Student: One arginine on this target, the bacterial ribonuclease VapC, touches both chains of the starting antibody Fv. Here are the sequences.

Target: MTLFLLDTNAVSDLLRRPAGPVAERVRLVGEDNICMSIVVSAELEYGAGKKADRTLERRIEEIRRRIPVMAFEQPADLHYGIIRARLEAKGRQIGANDLFIAAHALALGATLVTDNIREFSRVPDLPIENWLRH

Starting Fv: VH: QITLKESGPTLVKPTQTLTLTCTFSGFTIPLVMLSASWIRQPPGKALEWLASIKQWNKKLYNPSLKSRLTVTKDTSKNQVVLTMTNMDPVDTATYYCAREGWSGTIYWGQGTLVTVSS VL: DIQMTQSPSSLSTSVGDRVTITCRASQDIETRLAWYQQKPGKAPKLLIYDASFLYSGVASRFSGSGSGTDFTFTISSLQPEDVATYFCQQEYDFPWTFGQGTKLEIK

Predicted complex (target, then binder):
């Protein structure tokens, strides 16, 4: 079975639209096949803290309870180094957090779910799907 | 496909400690990162949530039973274990393990009837 | 603890009839309510989540509505296979609590 790693925008869509396009894909692929990176969880926590929105904080804690948050472990550090070096050599760098998320997806053997196709398509051998757009 | 199966004794005596095991199979995500619950149903009565063990072994217990309950994960065996001390005839129930998902409690085991009598 | 009170406790009706079951929470739980079906001798099955959203693979004759303290579960046209006990569960605050159930039978 294919494991899907949701990026921050995909998780945010689940929060905003419980019956939206990301939720529909979750039901299609099965809830037992989705997860998020610890980096995505950190980005959600930052966003909630910045807004000082108690309702949003509670909703994020709820989704973290229900969707597995994957630890950044070996061999993700190896993938991070290889990807960063290759992209820098080509002058095609991506954002720092996006680099961690990409490395994490590769280490898990997961398909990355993102609407940021332009950035993540620069990463060699990373399977990508966009559940937010056609 | 995730499946869950409860195992343990079907008959215990009052004051004994009950230990139930839930075995997970068919999942793609390590058990350490999954959320699981124990829920019981006395004959003819409402379901009662007992305990949950969340990712990274964060634990929640029903406050009315907290002093009697322990929930743990044994990730090497793909098992979640419930221990309930000082069993009493009123604790006779079907005990379910369950997997918590985004929508709610999405996978339930078949349940195991535990009878508490002399 | 948040108390969940269901009505009615039992219901006997005919195939094709509309069935309505209500659930009342002792405090505002927003939309954090699920509906389950339990057939005799079997584990519960999730039907409706977040008060109104149909779980995957569940027949469209099932629906839910409500928010706050008052919630409704509906079967638009009862089928023979719908004989079961139905109950609500709040997912708003610990401990998570269940309604006592509504036993549905066919005349």
């Amino acid at each position: 079975m294919t494991l899907f790693l949701l990026d921050t925008n995909a998780v945010s869509d689940l929060l905003r639209r419980p019956a939206g396009p990301v939720a529909e894909r979750v039901r299609l692929v099965g809830e037992d096949n989705i997860c998020m990176s610890i980096v995505v969880s950190a980005e959600l926590e930052y966003g909630a803290g910045k807004k000082a929105d108690r309702t949003l904080e509670r909703r994020i804690e709820e989704i973290r309870r229900r969707i597995p948050v994957m630890a950044f472990e070996q061999p993700a550090d190896l993938h991070y180094g290889i990807i960063r070096a290759r992209l820098e050599a080509k002058g095609r760098q991506i954002g720092a957090n996006d680099l961690f998320i990409a490395a994490h997806a590769l280490a898990l053997g997961a398909t990355l779910v993102t609407d940021n196709i332009r950035e993540f398509s620069r990463v060699p051998d990373l399977p990508i799907e966009n559940w937010l757009r056609h | 496909q995730i499946t869950l199966k409860e195992s343990g004794p079907t008959l215990v005596k009052p004051t004994q400690t009950l230990t139930l095991t839930c075995t997970f199979s068919g999942f793609t995500i390590p058990l350490v990162m999954l959320s699981a619950s124990w829920i019981r149903q006395p004959p003819g009565k409402a379901l009662e949530w007992l305990a949950s063990i969340k990712q990274w072994n964060k634990k929640l217990y029903n406050p009315s039973l907290k002093s009697r309950l322990t929930v743990t994960k044994d990730t090497s065996k793909n098992q979640v274990v419930l221990t309930m001390t000082n069993m009493d005839p009123v604790d006779t129930a079907t005990y379910y393990c369950a997997r918590e998902g985004w929508s709610g409690t999405i996978y339930w085991g078949q349940g195991t009837l535990v009878t508490v009598s002399s | 603890d948040i108390q969940m009170t269901q009505s009615p406790s039992s219901l006997s009706t005919s195939v094709g009839d509309r069935v309505t079951i209500t659930c009342r929470a002792s405090q505002d739980i927003e939309t954090r309510l699920a509906w389950y079906q339990q057939k005799p001798g079997k584990a519960p099955k999730l039907l409706i989540y977040d008060a109104s959203f149909l779980y995957s693979g569940v027949a469209s004759r099932f629906s839910g509505s409500g928010s706050g303290t008052d919630f409704t579960f509906t079967i638009s046209s009862l089928q023979p296979e719908d004989v079961a006990t139905y109950f609500c569960q709040q997912e708003y605050d610990f401990p998570w609590t269940f309604g006592q159930g509504t036993k549905l039978e066919i005349k």

Where does that arginine sit?

Tutor: It is Arg65, on a helix that also carries Arg58, Arg59, Arg64 and Arg66. The site takes in the following loop, from Ile67 onward, and an acidic loop bearing Glu31 and Asp32. Binder residues are marked HC or LC, for heavy or light chain, and unmarked residues are the target's. Numbering is sequential along each chain. All structures and outcomes here are predictions, with no binding measurements behind them.

Student: The first candidate combines HC Ile29→Leu and HC Met33→Tyr in CDR-H1 with HC Ile106→Pro in CDR-H3. How does it fare?

Tutor: Predicted binding is essentially unchanged, so the start remains the running best, on which each candidate is built. HC Leu29 keeps the isoleucine's contacts with Leu3, Pro68 and Met70. HC Tyr33 reaches beyond Met70 to Pro68 and Val69, while HC Pro106 gives up most of the contact with Glu31. Gains and losses may cancel.

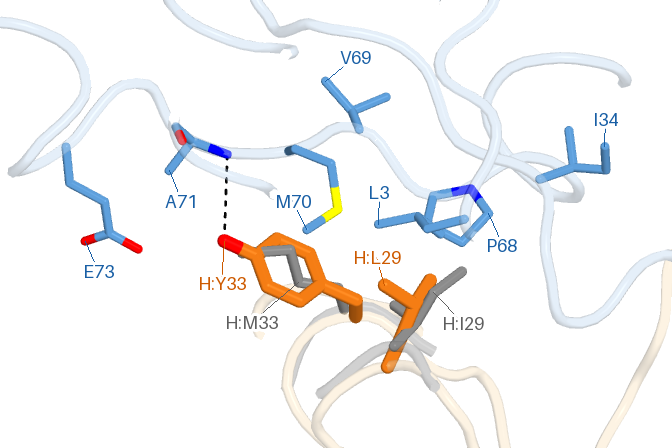
HC Ile29→Leu and HC Met33→Tyr near Leu3, Pro68 and Met70, with old side chains gray, new ones orange and target residues blue. Each close-up shows one of several predicted models, with close polar atoms joined by dashes; only those that persist from model to model count as bonds in the text.

Student: What about LC Phe53→Asp in CDR-L2?

Tutor: Predicted binding is much weaker. The phenylalanine rests against Pro18 and Ala19, a nonpolar patch that probably suits a small, charged side chain poorly. The candidate cannot be placed reliably on the target, so its new contacts are unknown.

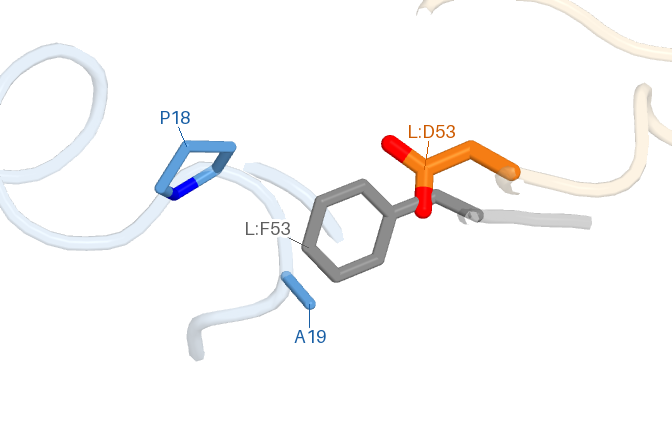
LC Phe53→Asp beside Pro18 and Ala19.

Student: And HC Trp56→Phe in CDR-H2?

Tutor: Predicted affinity stays about level. Either ring lies against Ala71, so the smaller one seems sufficient here. The running best keeps its tryptophan.

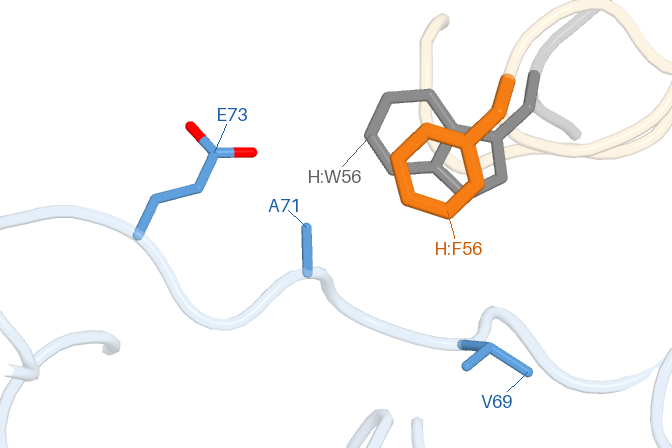
HC Trp56→Phe with Val69, Ala71 and Glu73.

Student: Suppose HC Ile106→Leu comes with LC Tyr92→Lys in CDR-L3.

Tutor: The calculation strongly disfavors the pair and gives no dependable arrangement of the complex. In the running best, HC Ile106 touches Glu31 and LC Tyr92 leans on Arg58. Lysine beside that arginine could cause repulsion, though the leucine's different branching may also matter.

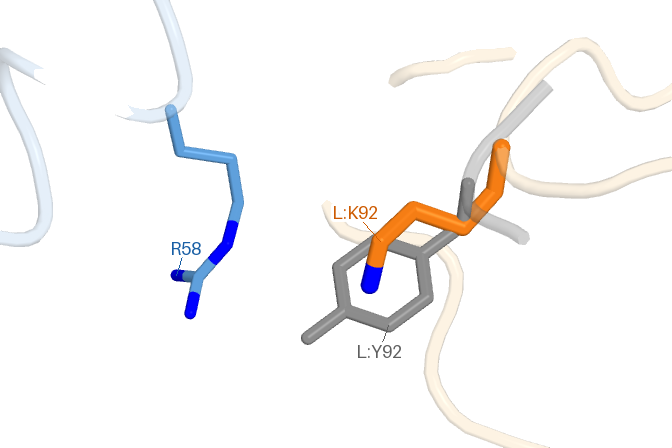
LC Tyr92→Lys beside Arg58.

Student: What happens with HC Ser35→Asn in CDR-H1, plus HC Gly101→His and HC Ser103→Thr in CDR-H3?

Tutor: Predicted affinity decreases sharply, and the binding geometry becomes uncertain. All three original residues make hydrogen bonds: HC Ser35 to the backbone of Arg65, HC Gly101 through its own backbone to Arg66, and HC Ser103 to Glu31. Extra bulk could disrupt such close approaches, but no single substitution can be blamed.

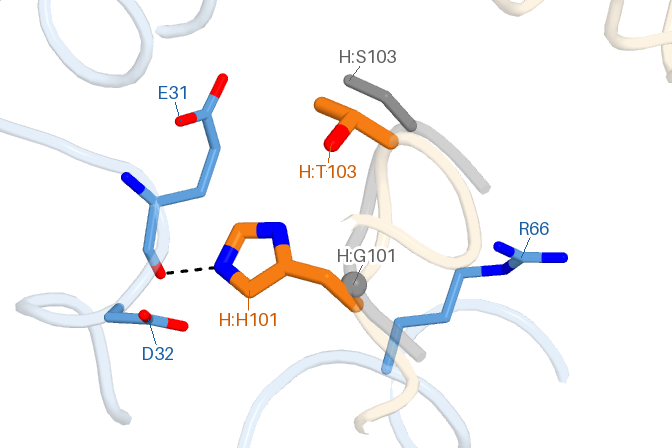
HC Gly101→His and HC Ser103→Thr near Glu31, Asp32 and Arg66.

Student: How about HC Ile106→Pro again, now with LC Glu30→Asp in CDR-L1?

Tutor: Predicted binding is greatly reduced, with no trustworthy placement of the Fv. The old contacts explain little: LC Glu30 only grazes Arg58, and the first candidate tolerates proline beside Glu31. Either the shorter acid matters, or the proline's effect depends on the substitutions around it.

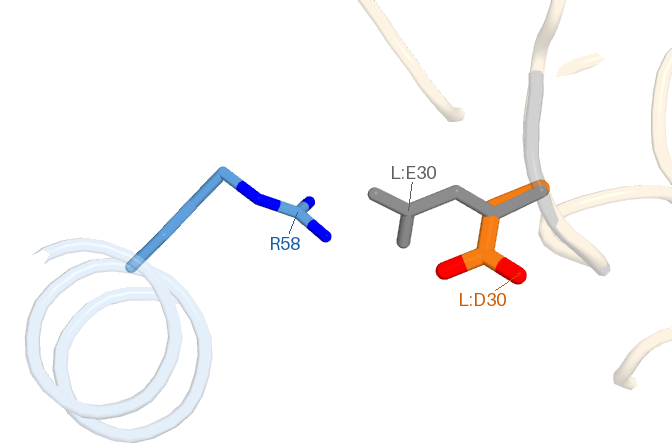
LC Glu30→Asp near Arg58, with the variant laid onto the earlier design's pose.

Student: What does HC Lys54→Asp do in CDR-H2?

Tutor: Predicted affinity increases greatly, and this becomes the running best. The lysine holds a positive charge close to Arg65. Aspartate still touches that arginine, without the repulsion. A salt bridge to Arg65 also appears, though it comes from HC Glu100, and LC Phe94 gains contact with the same arginine. Reversing the charge plausibly lets the binder close around Arg65, outweighing lost contacts with Met70 and Arg64.

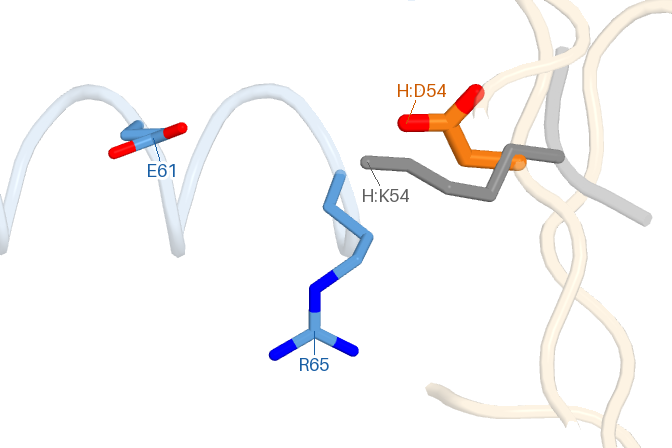
HC Lys54→Asp with Glu61 and Arg65.

Student: On that background, what of HC Thr28→Pro in CDR-H1, together with HC Met33→Tyr and HC Ile106→Asn?

Tutor: Predicted binding is stronger, and all three enter the running best. HC Pro28 settles against Met1 and Asp32, which the threonine only brushes. HC Tyr33 spreads its ring across Val69, Met70 and Ala71, where methionine reaches just Met70. HC Asn106 replaces a nonpolar contact with a hydrogen bond to Glu31, a natural pairing of amide and carboxylate. Any of these could contribute.

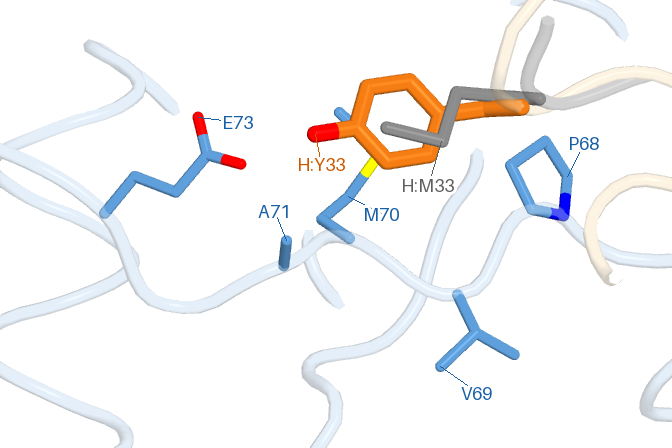
HC Met33→Tyr beside Pro68, Val69, Met70 and Ala71.

Student: What follows from LC Glu91→Gln in CDR-L3?

Tutor: The calculation shows no real preference, so glutamate stays. Its salt bridge with Arg66 becomes a hydrogen bond, suggesting that a neutral partner serves about as well here.

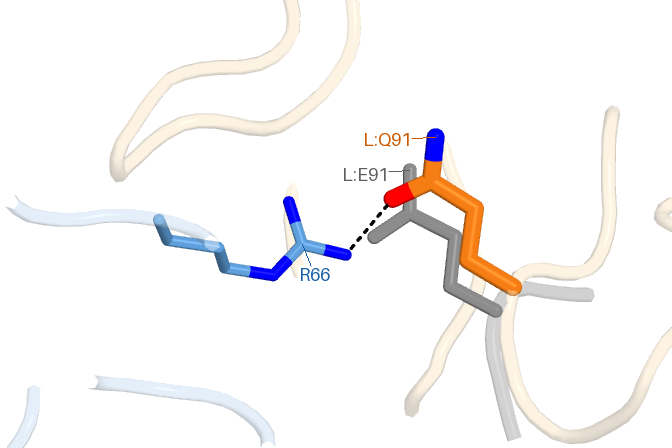
LC Glu91→Gln beside Arg66.

Student: And HC Trp56→Phe combined with HC Glu100→Arg and HC Asn106→Pro in CDR-H3?

Tutor: That candidate is strongly disfavored by the calculation. HC Arg100 forfeits the salt bridge to Arg65 and brings a positive charge near Arg66, which loses its own bridge to LC Glu91. HC Pro106 drops the hydrogen bond to Glu31, and HC Phe56 misses Ile38, which the tryptophan now reaches. The charge reversal is the likeliest cause, although it is not isolated.

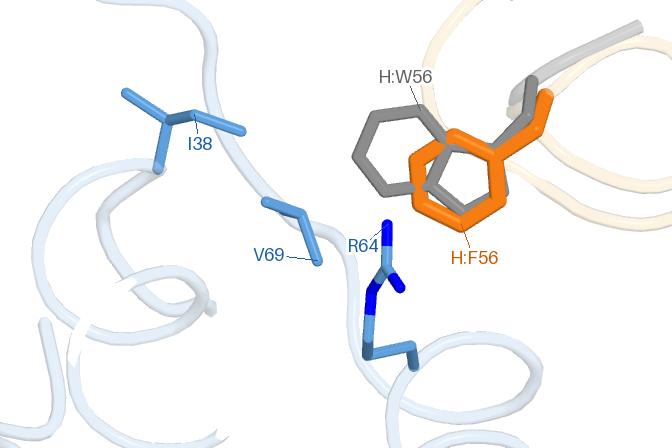
HC Trp56→Phe with Ile38, Arg64 and Val69.

Student: How does LC Tyr92→Ala compare?

Tutor: Predicted binding is about the same, and the running best stands. Here the tyrosine only skims Arg58, and alanine makes no lasting contact. The ring seems dispensable on this background, which hints that the earlier lysine candidate suffers from something other than its removal.

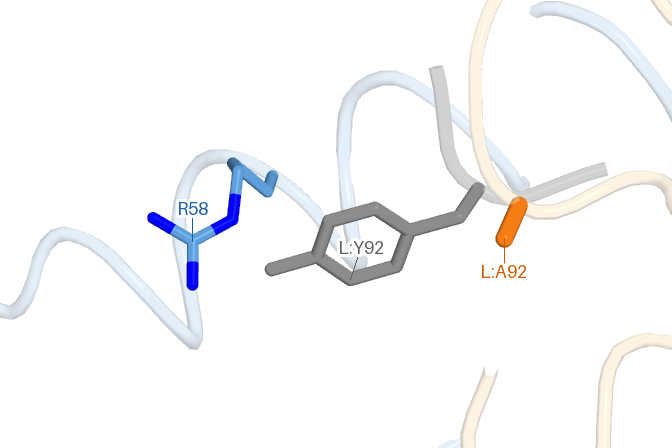
LC Tyr92→Ala near Arg58.

Student: What about HC Val32→Lys in CDR-H1 with HC Ser103→His?

Tutor: Predicted binding is improved, and both join the running best. The valine has no stable contact, whereas the long, positive lysine forms a salt bridge with Glu73. HC His103 preserves the serine's hydrogen bonds to Glu31 and adds packing against Arg27 and Glu31. The credit cannot be divided, but HC position 103 evidently has room for a larger residue.

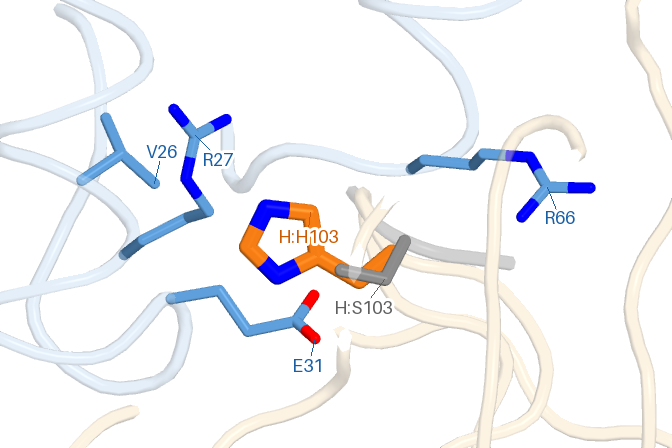
HC Ser103→His among Val26, Arg27, Glu31 and Arg66.

Student: Take HC Leu34→Glu in CDR-H1, HC Glu100→Asp and LC Glu91→Phe. What is the result?

Tutor: Predicted affinity decreases steeply. HC Asp100 keeps its charge but loses the bridge to Arg65, perhaps because it is too short. LC Phe91 cannot form the bridge to Arg66, and HC Glu34 loses the leucine's faint touch on Pro68. Taking acidic partners from both arginines at once may be what costs so much.

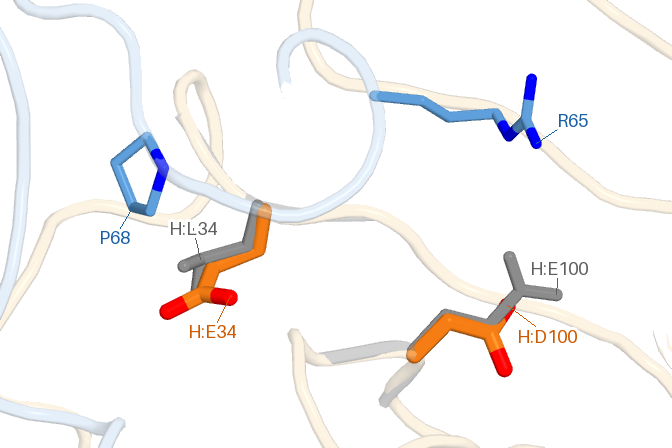
HC Glu100→Asp and HC Leu34→Glu near Arg65 and Pro68.

Student: And HC Asn106→Gln with LC Arg32→Ser in CDR-L1?

Tutor: Predicted binding is weaker. Serine removes a positive charge near Arg59 and Arg66, but also a salt bridge with Glu62. HC Gln106 still hydrogen-bonds to Glu31, while HC His103 loses one of its bonds to that residue. Either loss might outweigh the relief from repulsion.

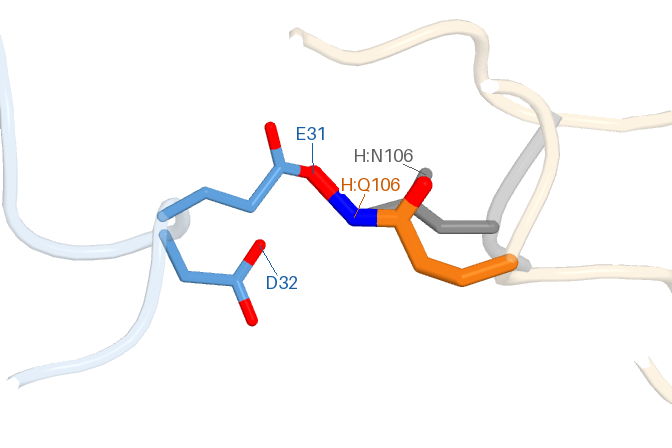
HC Asn106→Gln beside Glu31 and Asp32.

Student: How do HC Tyr33→Pro and HC Asp54→Asn fare together?

Tutor: Predicted binding is far weaker, and the complex is too uncertain to show new contacts. HC Tyr33 covers Pro68 through Ala71 and hydrogen-bonds to the Ala71 backbone. Proline lacks that reach and could bend the loop, while HC Asn54 removes a negative charge beside Arg65. Both could hurt.

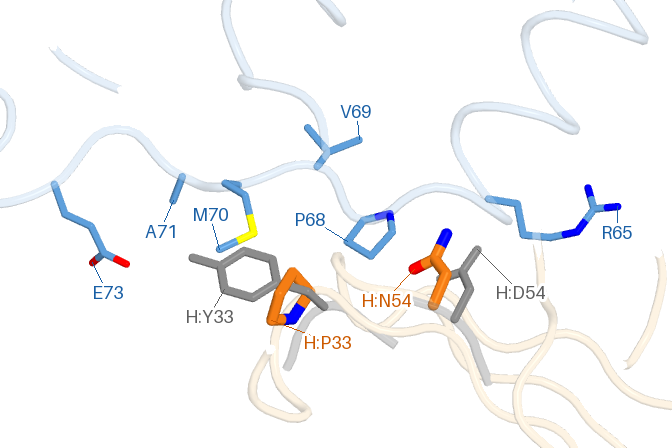
HC Tyr33→Pro and HC Asp54→Asn with Arg65 and Pro68 through Ala71.

Student: What does LC Glu91→Tyr do?

Tutor: It leaves predicted binding practically unchanged and is not carried forward. Tyrosine makes only glancing contact with Glu62 and Arg66, but HC Glu100 switches its salt bridge from Arg65 to Arg66, which may compensate for the one lost.

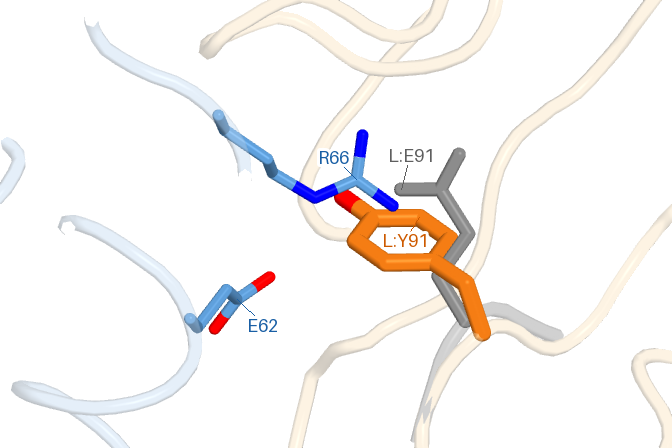
LC Glu91→Tyr near Glu62 and Arg66.

Student: And HC Arg99→Phe in CDR-H3?

Tutor: Predicted affinity decreases. The arginine forms a salt bridge with Glu31, whereas phenylalanine finds no consistent partner. Positive charge appears useful where the binder faces this acidic loop.

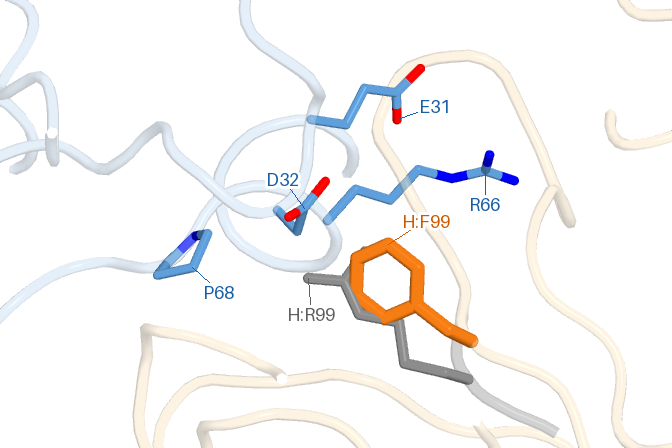
HC Arg99→Phe with Glu31, Asp32, Arg66 and Pro68.

Student: Which design comes out best overall?

Tutor: The one carrying HC Thr28→Pro, HC Val32→Lys, HC Met33→Tyr, HC Lys54→Asp, HC Ser103→His and HC Ile106→Asn. Its predicted binding is much stronger than the start's, and its interface is modelled with confidence.

Its sequence: VH: QITLKESGPTLVKPTQTLTLTCTFSGFPIPLKYLSASWIRQPPGKALEWLASIDQWNKKLYNPSLKSRLTVTKDTSKNQVVLTMTNMDPVDTATYYCAREGWHGTNYWGQGTLVTVSS VL: DIQMTQSPSSLSTSVGDRVTITCRASQDIETRLAWYQQKPGKAPKLLIYDASFLYSGVASRFSGSGSGTDFTFTISSLQPEDVATYFCQQEYDFPWTFGQGTKLEIK

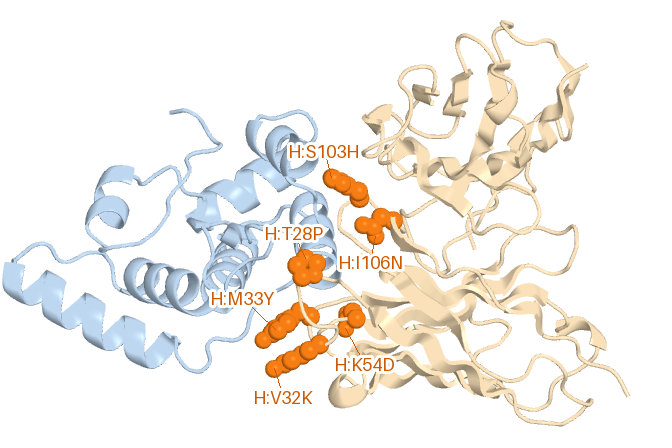
The whole final complex, with the target pale blue, the binder pale orange and side chains that differ from the start as orange spheres.

Student: So what does this target want from a binder?

Tutor: The predictions favor matching charge patch by patch. Around Arg65 they favor acids, HC Asp54 and the longer HC Glu100, with LC Phe94 and LC Trp96 supplying aromatic packing. HC Asp54 has the clearest support, because its gain comes from a single substitution. At Glu31 they favor a cation and hydrogen-bond donors: HC Arg99, HC His103 and HC Asn106. HC Lys32 and LC Arg32 likewise meet Glu73 and Glu62, though the evidence for these, as for the two donors, comes from combined substitutions.

On nonpolar surfaces, the favored design places rings: HC Tyr33 along Pro68 through Ala71, and LC Phe53 over Pro18 and Ala19. HC Trp102 against Leu14, Ile63 and Ile67 also looks central, as do the hydrogen bonds from HC Gln55 to the target's backbone, but neither residue is varied. HC position 56 and LC positions 91 and 92 allow some latitude.

The predictions argue against placing positive charge at HC position 54, putting an acid at LC position 53, or removing the HC Arg99 salt bridge. Less directly, they caution against new cations facing the arginine-rich helix, proline at HC position 33, and added bulk at HC Ser35 and HC Gly101.